An antibody Fv against the archaeal UPF0235 protein DRN28_04125

The target, UPF0235 protein DRN28_04125 or a domain of it, has the sequence: MGRVEVVVKPSGKRSAVTGYDPWRGAFRVEVRAPPVKGRANSEVEEILAELLLVRRASVRVVGGATSRHKVVEVEGLSDEEISSRLKRACGEY

The starting antibody Fv has the sequences: VH: DVKLQESGGGLVQPGGSLKLSCAASGFTVSDYNMSWVRQTPEKRLEWVAYITRVFSETYYPDTVKGRFTISRDNAKNTLYLQMNSLKEDTAMYYCARLMSSLTGEAESEVWGAGTTVTVSS VL: DIQMTQSPSSLSASLGGKVTITCKASQDIDDSLAWYQHKPGKGPRLLIHYADDLDPGIPSRFSGSGSGRDYSFSISNLEPEDIATYYCLQYRNGVTFGGGTKLEIK

Computed backbone of the complex, before any changes:
Amino acid sequence: MGRVEVVVKPSGKRSAVTGYDPWRGAFRVEVRAPPVKGRANSEVEEILAELLLVRRASVRVVGGATSRHKVVEVEGLSDEEISSRLKRACGEY
Amino acid sequence: DVKLQESGGGLVQPGGSLKLSCAASGFTVSDYNMSWVRQTPEKRLEWVAYITRVFSETYYPDTVKGRFTISRDNAKNTLYLQMNSLKEDTAMYYCARLMSSLTGEAESEVWGAGTTVTVSS
Amino acid sequence: DIQMTQSPSSLSASLGGKVTITCKASQDIDDSLAWYQHKPGKGPRLLIHYADDLDPGIPSRFSGSGSGRDYSFSISNLEPEDIATYYCLQYRNGVTFGGGTKLEIK
Repeated sequence: MGRVEVVVKPSGKRSAVTGYDPWRGAFRVEVRAPPVKGRANSEVEEILAELLLVRRASVRVVGGATSRHKVVEVEGLSDEEISSRLKRACGEY
Repeated sequence: DVKLQESGGGLVQPGGSLKLSCAASGFTVSDYNMSWVRQTPEKRLEWVAYITRVFSETYYPDTVKGRFTISRDNAKNTLYLQMNSLKEDTAMYYCARLMSSLTGEAESEVWGAGTTVTVSS
Repeated sequence: DIQMTQSPSSLSASLGGKVTITCKASQDIDDSLAWYQHKPGKGPRLLIHYADDLDPGIPSRFSGSGSGRDYSFSISNLEPEDIATYYCLQYRNGVTFGGGTKLEIK
């Protein structure tokens, strides 16, 4: 069970992981969904499941549900595996 | 509870070396992104290094790259800054624990009070 | 490298008043901006991150705004404890502080 921190830009033009902020320790995630009633959280979970190649049900926002800065938990991957795959996906090595 | 205490500052000649320590209490240094930031005599703040929680990746600005090394010793719960080939590096050096959400709640940054490094002939 | 231009370098204001400090980035930093308070003998203190998000425990009389390259920071209802130097910081690419603003209260 691994965790990753994300910072979410809602109501954006795309659904993507767009970079990494080392100072905040978070991946930048842009979503199209508005920041209401978990819609942005659901889109974050969908994007990460796709990029991490895991089941949608394995990915869950567990912290910061009403905050731009969120914590996501992923079954079956370590913190290192999550970070490595996301950095590769957004071109951060 | 949560504290950072820098030490190891002092007077050093140009071209010399110094190793700063930052002892942490109330938390585990390897669970956080950590950084060194300095304040110059002109009162400018400058980032000089950070180390990530995941993979212990290190990053430096061009002004210190190749001369400074950030590291940590998990057994001693201490962050270090090895400074070599010292030149325009006179400053107050601060250790920082950067923001994290280990438990799902945002944890605020923690900073030490700093240690002074003076590079003088 | 992203440069940060902070204005003004110093200012003086009355208790209960309001001040505004600005920072301009040399390129778009997509709200990756923080504001710090620094007092002599202490380490910096985070006030605001992501342009407008107050850190826990920071009074609401501190506020931030802006986007793109242009950011502002305000303190309303100034108190004696607000005497400090204030810095912006960008963390979009590397880390760069603004030049600082020394606030005095008369």

The site centers on a target loop carrying P22, W23 and R24. Around it lie strands bearing R3, E5, K9 and R28, the stretch from S67 to H69, and a helix presenting D79, E80 and K87. In the starting model, W23 sits between the two antibody chains, CDR-H2 faces the helix, and CDR-L1 meets K9, R28 and R68. Numbering runs sequentially along each chain; antibody residues always carry VH or VL, and unlabeled residues belong to the target. All structures here are predictions, and effects on binding are inferred from those models rather than measured. Each trial is compared with the baseline, the best design up to that point.

The first trial combines VH S35→D, VL L89→F and VL Y91→V, and is computed to be strongly unfavorable. All three new side chains touch W23, but VL V91 lacks the tyrosine's contact with R24. Placing a carboxylate and a bulkier ring beside the enclosed tryptophan may also be costly, though the individual effects cannot be separated.

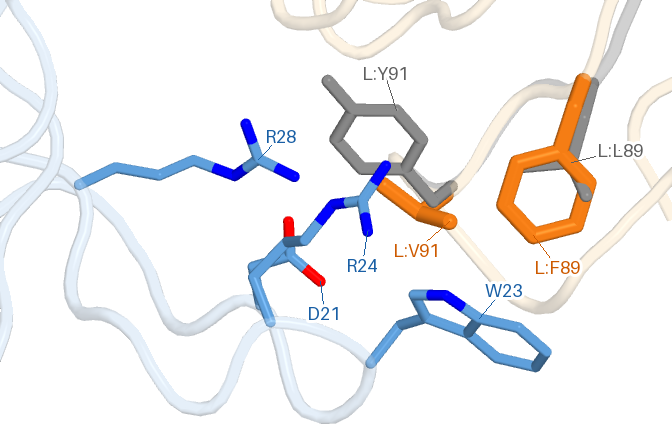
VL Y91→V and VL L89→F with target D21, W23, R24 and R28; old side chains are gray, new ones orange and target residues blue. Each close-up shows one of several predicted models, with close polar atoms joined by dashes; the description keeps to bonds found in a majority of the models.

VH T52→I, VH E109→W and VL V95→W together are also computed to be strongly unfavorable. VH I52 leans on Y20, and VL W95 hydrogen-bonds to the W23 backbone, but the antibody shifts on the target. The salt bridges from VH E109 to R24 and from VL D30 to K9 disappear, as does the contact of VH L98 with W23. The added bulk may not fit the original orientation.

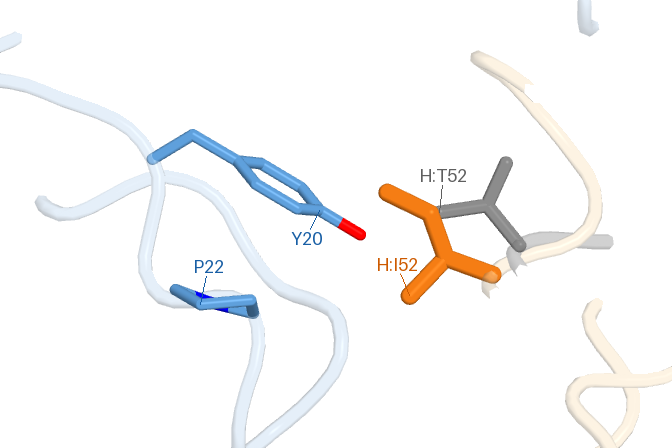
VH T52→I with target Y20 and P22.

The single replacement VL L89→Y is computed to be unfavorable. The leucine makes a simple nonpolar contact with W23; the tyrosine keeps that contact and adds hydrogen bonds to W23 and R24. Those bonds evidently do not pay for the change, perhaps because a rigid ring crowds the tryptophan.

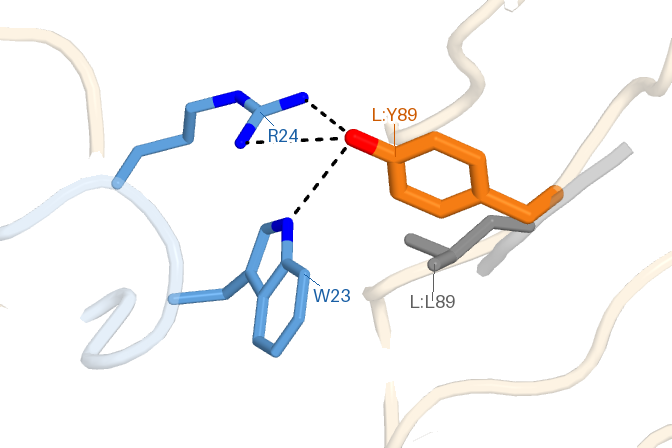
VL L89→Y with target W23 and R24.

With VH N33→Y, VL S32→Y and VL Y50→G, the computed effect is strongly unfavorable. The original residues bond to the P22 backbone, bond to R28, and lie against V7, R24 and R68, respectively. The variant cannot be placed reliably on the target, so its contacts are unknown. Removing a broad aromatic surface while adding rings at small polar positions is a plausible cause.

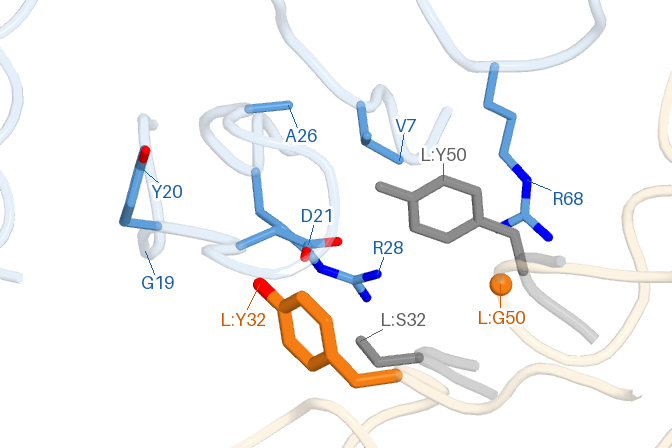
VL Y50→G and VL S32→Y with target residues including V7, D21, R28 and R68.

VH S35→A is computed to be neutral. The serine only grazes W23, while the alanine rests against it, so either small side chain seems acceptable. VL Y50 loses its packing with R68 here, suggesting that this contact alone is not decisive.

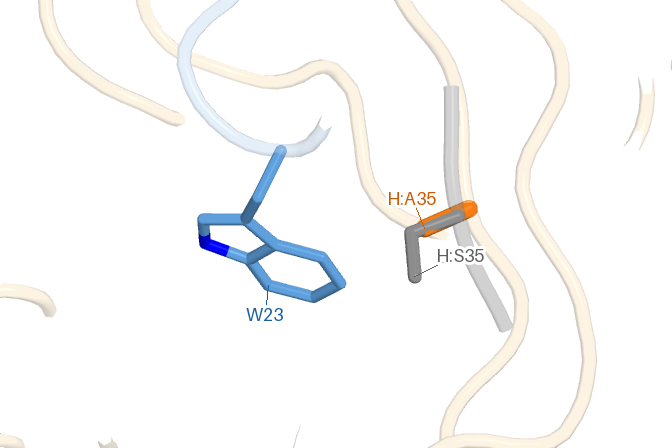
VH S35→A with target W23.

For VL D53→E, the computed result is essentially no change. The aspartate lies at the edge of R68, whereas the longer glutamate contacts it and hydrogen-bonds to S67 and H69. These gains may be offset by the loss of the VH E109 salt bridge to R24 and of VL Y50 packing with R68.

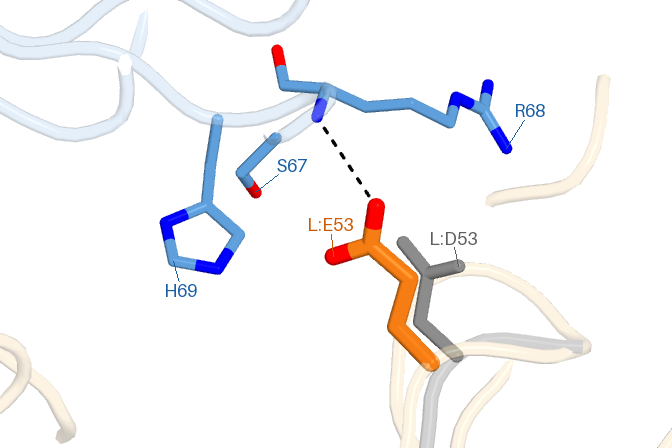
VL D53→E with target S67, R68 and H69.

At the same position, VL D53→S is likewise computed to be neutral. Serine makes no consistent target contact, which suggests that the aspartate's marginal approach to R68 contributes little.

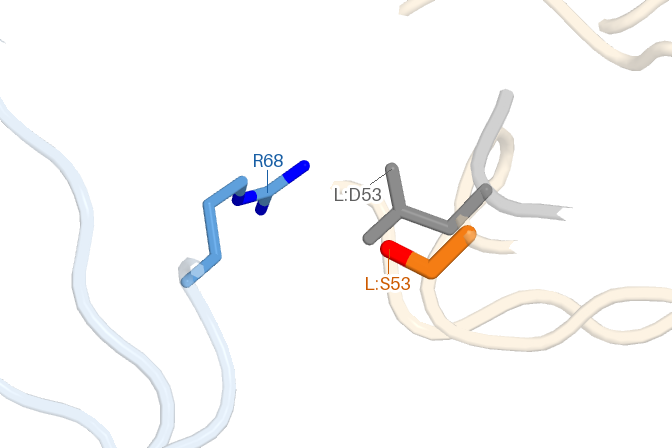
VL D53→S with target R68.

The combination of VH S101→H, VL D30→Q and VL Y91→V is computed to be unfavorable. The histidine preserves the backbone bond to E5 and reaches H69. However, VL Q30 gives up the salt bridges to K9 and R28, and VL V91 trades its contact with R24 for D21 and R28. Losing an acid opposite basic target residues is a likely cost, though it is not isolated here.

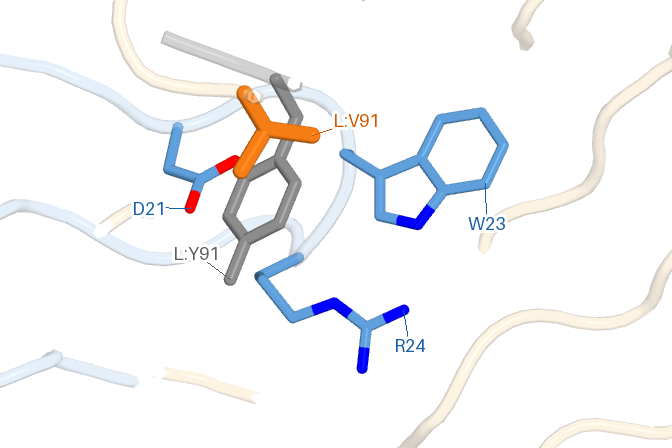
VL Y91→V with target D21, W23 and R24.

Next, VH N33→V, VH M99→P and VH S101→T are together computed to be favorable. VH V33 gives up the bond to the P22 backbone and only skims that loop. VH P99 settles against R24, which the methionine hardly reached. VH T101 keeps the backbone bond to E5, adds a further hydrogen bond to it and contacts H69, while neighboring VH S100 also bonds to E5. Proline and a branched threonine may steady CDR-H3 against the strand, but the credit belongs to the set. All three replacements enter the baseline.

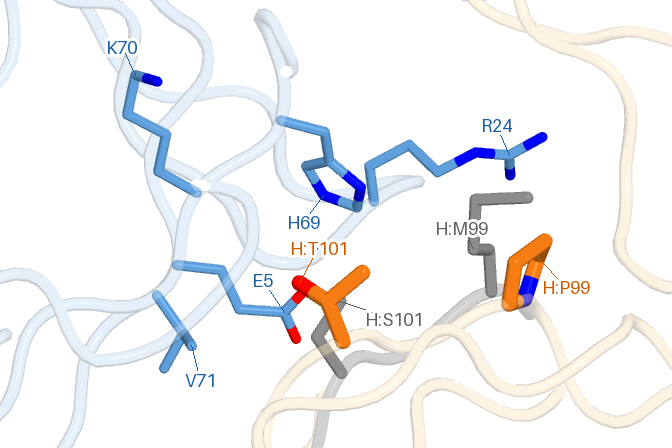
VH S101→T and VH M99→P with target E5, R24, H69, K70 and V71.

VL N93→K makes no appreciable computed difference. Neither side chain engages the target consistently, so this CDR-L3 position appears to lie outside the working interface.

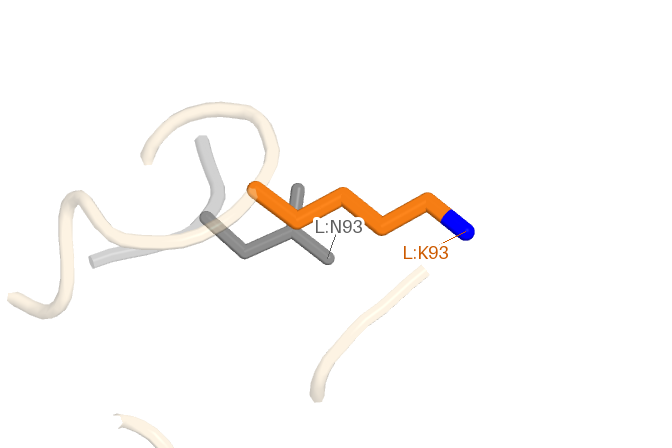
VL N93→K, with no target residue near enough to be drawn.

The replacement VH A106→M is computed to be favorable. Alanine has no stable contact, but methionine reaches from CDR-H3 to H69, and VL Y50 now hydrogen-bonds to H69 and regains its packing with R68. A long, flexible, nonpolar side chain probably fills unused space beside the histidine ring. The methionine is carried forward.

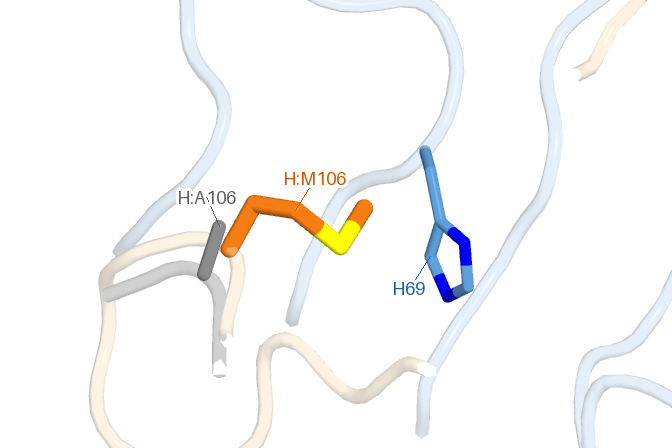
VH A106→M with target H69.

VL Y91→D is computed to be strongly unfavorable. The aspartate forms a salt bridge with R24, but it also brings negative charge close to D21 and removes the ring that lay against both W23 and R24. R24 additionally loses its contacts with VH P99 and VL H49. Like the valine tried earlier, aspartate fails to pack against R24, suggesting that the broad tyrosine surface matters more than a complementary charge.

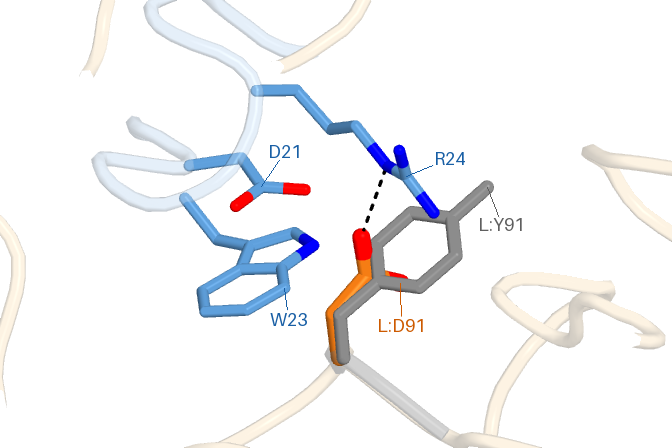
VL Y91→D with target D21, W23 and R24.

The computed effect of VL R92→Q is neutral. Glutamine removes a positive charge close to R28 and bonds to it through the backbone, but gives up the arginine's packing there. Reduced repulsion and lost contact may roughly cancel.

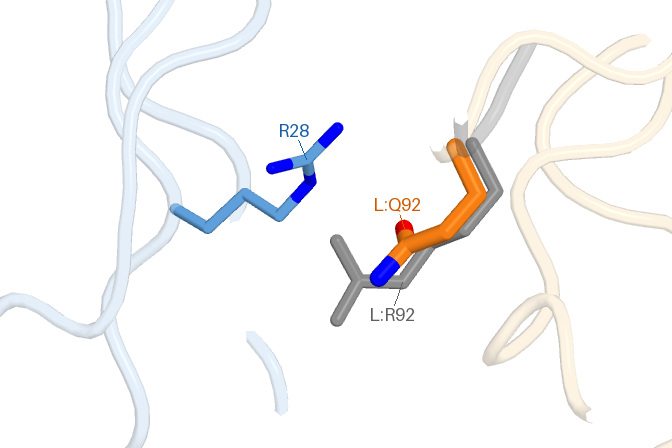
VL R92→Q with target R28.

VH Y50→H also leaves the computed result about the same. Histidine retains the tyrosine's contacts with P22 and W23 and adds a hydrogen bond to the P22 backbone. Either ring seems able to cover this part of the loop.

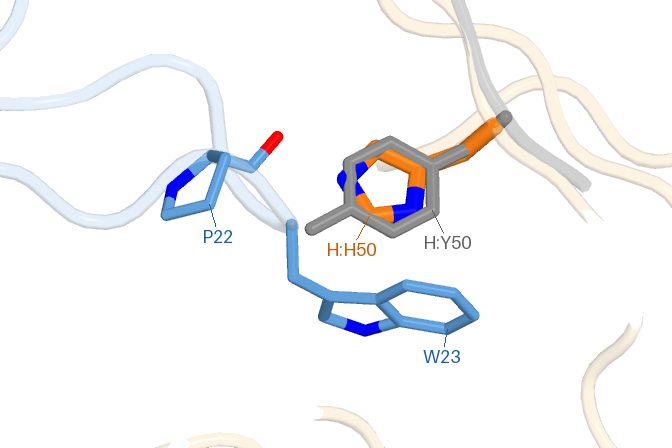
VH Y50→H with target P22 and W23.

Taken together, VH F55→H, VH P99→Y and VH L102→K are computed to be unfavorable. The histidine adds hydrogen bonds to E80 and S84, and the tyrosine spans R24 and H69. The lysine, however, loses the leucine's backbone bond to R3 and its packing with R3 and E5, while VH T101 loses a bond to E5. Although VH T103 picks up a bond to R3, CDR-H3 may sit less well with a positive charge near that arginine and without its proline.

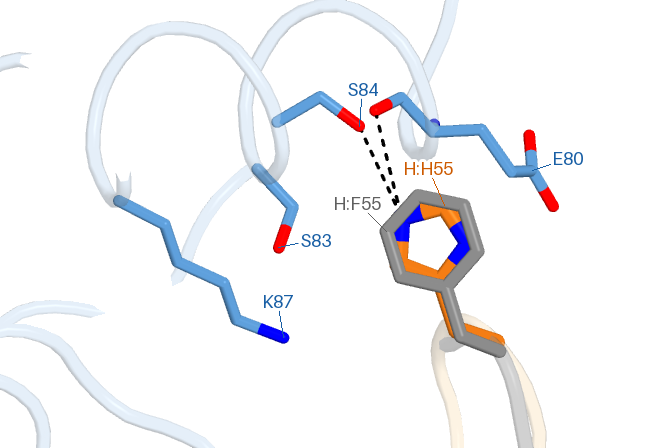
VH F55→H with target E80, S83, S84 and K87.

For VL L89→W, the computed outcome is strongly unfavorable. The new ring still touches W23, but VH S35 loses contact with that residue, and VL Y50 loses its packing with R68 and its bond to H69. Together with the phenylalanine and tyrosine variants, this suggests that there is too little room here for an aromatic side chain.

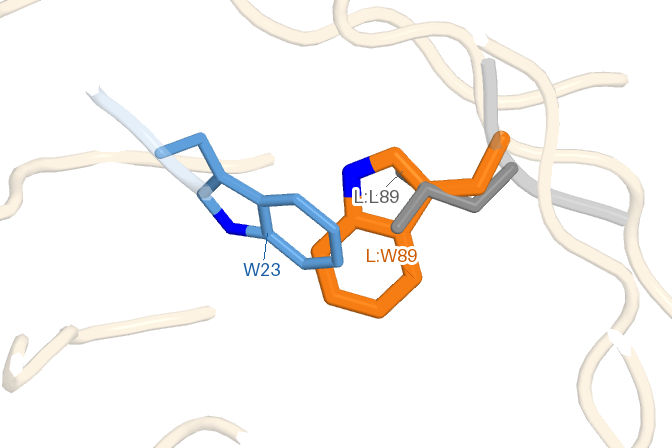
VL L89→W with target W23.

VL D53→E, tried on the current baseline, is computed to be favorable. Where aspartate only brushes S67 and R68, glutamate lies against both, hydrogen-bonds to S67 and the R68 backbone, and forms a salt bridge with R68. That salt bridge was absent in the earlier, neutral trial of this replacement. The intervening VH changes, including the methionine beside H69, may position this region so that the extra methylene becomes useful. The glutamate joins the baseline.

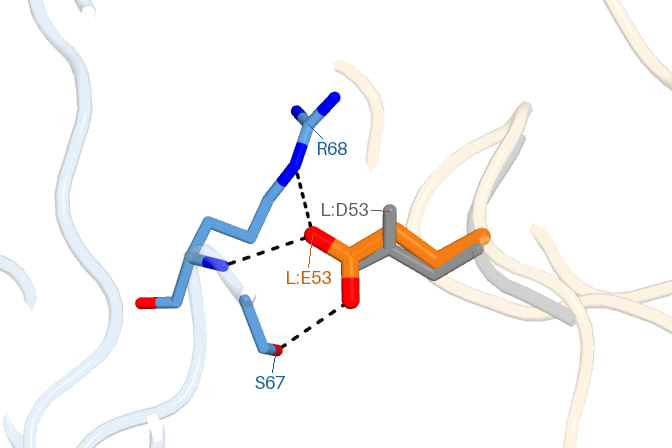
VL D53→E with target S67 and R68.

The set VH F55→A, VH L98→D and VH E109→R is computed to be strongly unfavorable. Alanine no longer reaches E80, aspartate largely loses the leucine's contact with W23, and arginine puts positive charge beside R24 where a glutamate had been. Lost packing and charge repulsion could both contribute, and their shares are unresolved.

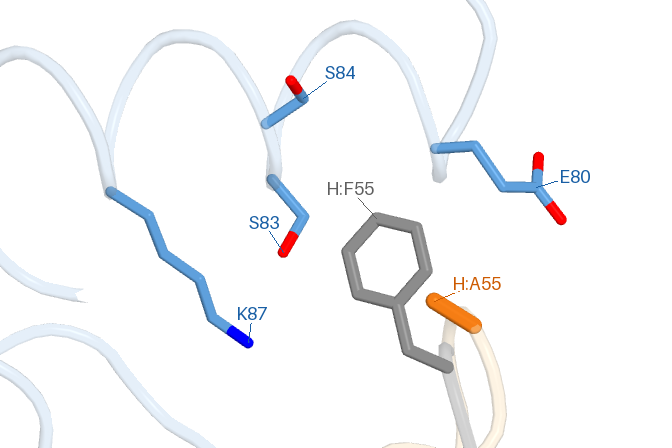
VH F55→A with target E80, S83, S84 and K87.

The best design carries VH N33→V, VH M99→P, VH S101→T, VH A106→M and VL D53→E. It is computed to be far more favorable than the start, with a confidently predicted interface. Its sequences are: VH: DVKLQESGGGLVQPGGSLKLSCAASGFTVSDYVMSWVRQTPEKRLEWVAYITRVFSETYYPDTVKGRFTISRDNAKNTLYLQMNSLKEDTAMYYCARLPSTLTGEMESEVWGAGTTVTVSS VL: DIQMTQSPSSLSASLGGKVTITCKASQDIDDSLAWYQHKPGKGPRLLIHYADELDPGIPSRFSGSGSGRDYSFSISNLEPEDIATYYCLQYRNGVTFGGGTKLEIK

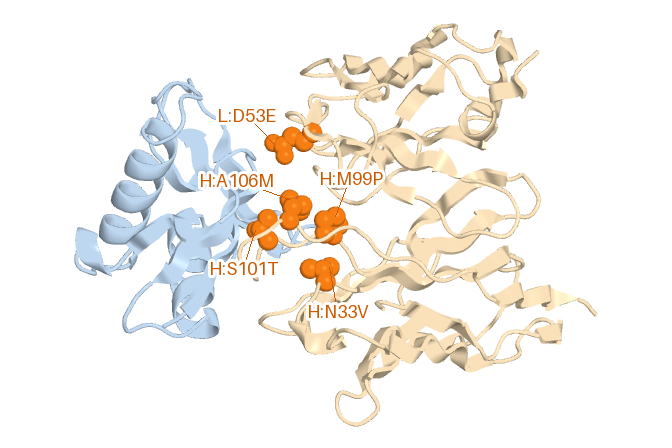
The whole final complex, with the target in pale blue, the antibody in pale orange and side chains that differ from the start as orange spheres.

The predictions favor a snug, largely nonpolar pocket for W23, lined by VH L98, VL L89, VL V95 and VL Y91, with a small residue at VH 35 and a ring at VH 50. They favor keeping leucine at VL 89 and tyrosine at VL 91, where it also covers R24. Around this core, the preferred models have proline at VH 99 against R24, hydroxyl side chains at VH 100 and VH 101 for E5, leucine at VH 102 by R3, and methionine at VH 106 against H69. VL Y50 spans V7, R24, R68 and H69, and glutamate at VL 53 reaches R68 once the CDR-H3 changes are present.

The best model also keeps complementary charges at the rim: VL D30 with K9, VL D31 and VL D52 with R68, VH R53 with D79, and VH E57 with K87. The predictions argue against enlarging the residues that enclose W23 or placing acids beside it and, less directly, against adding positive charge near R3 or R24. An extra hydrogen bond or salt bridge is not expected to help if it disturbs the packing around W23 and R24.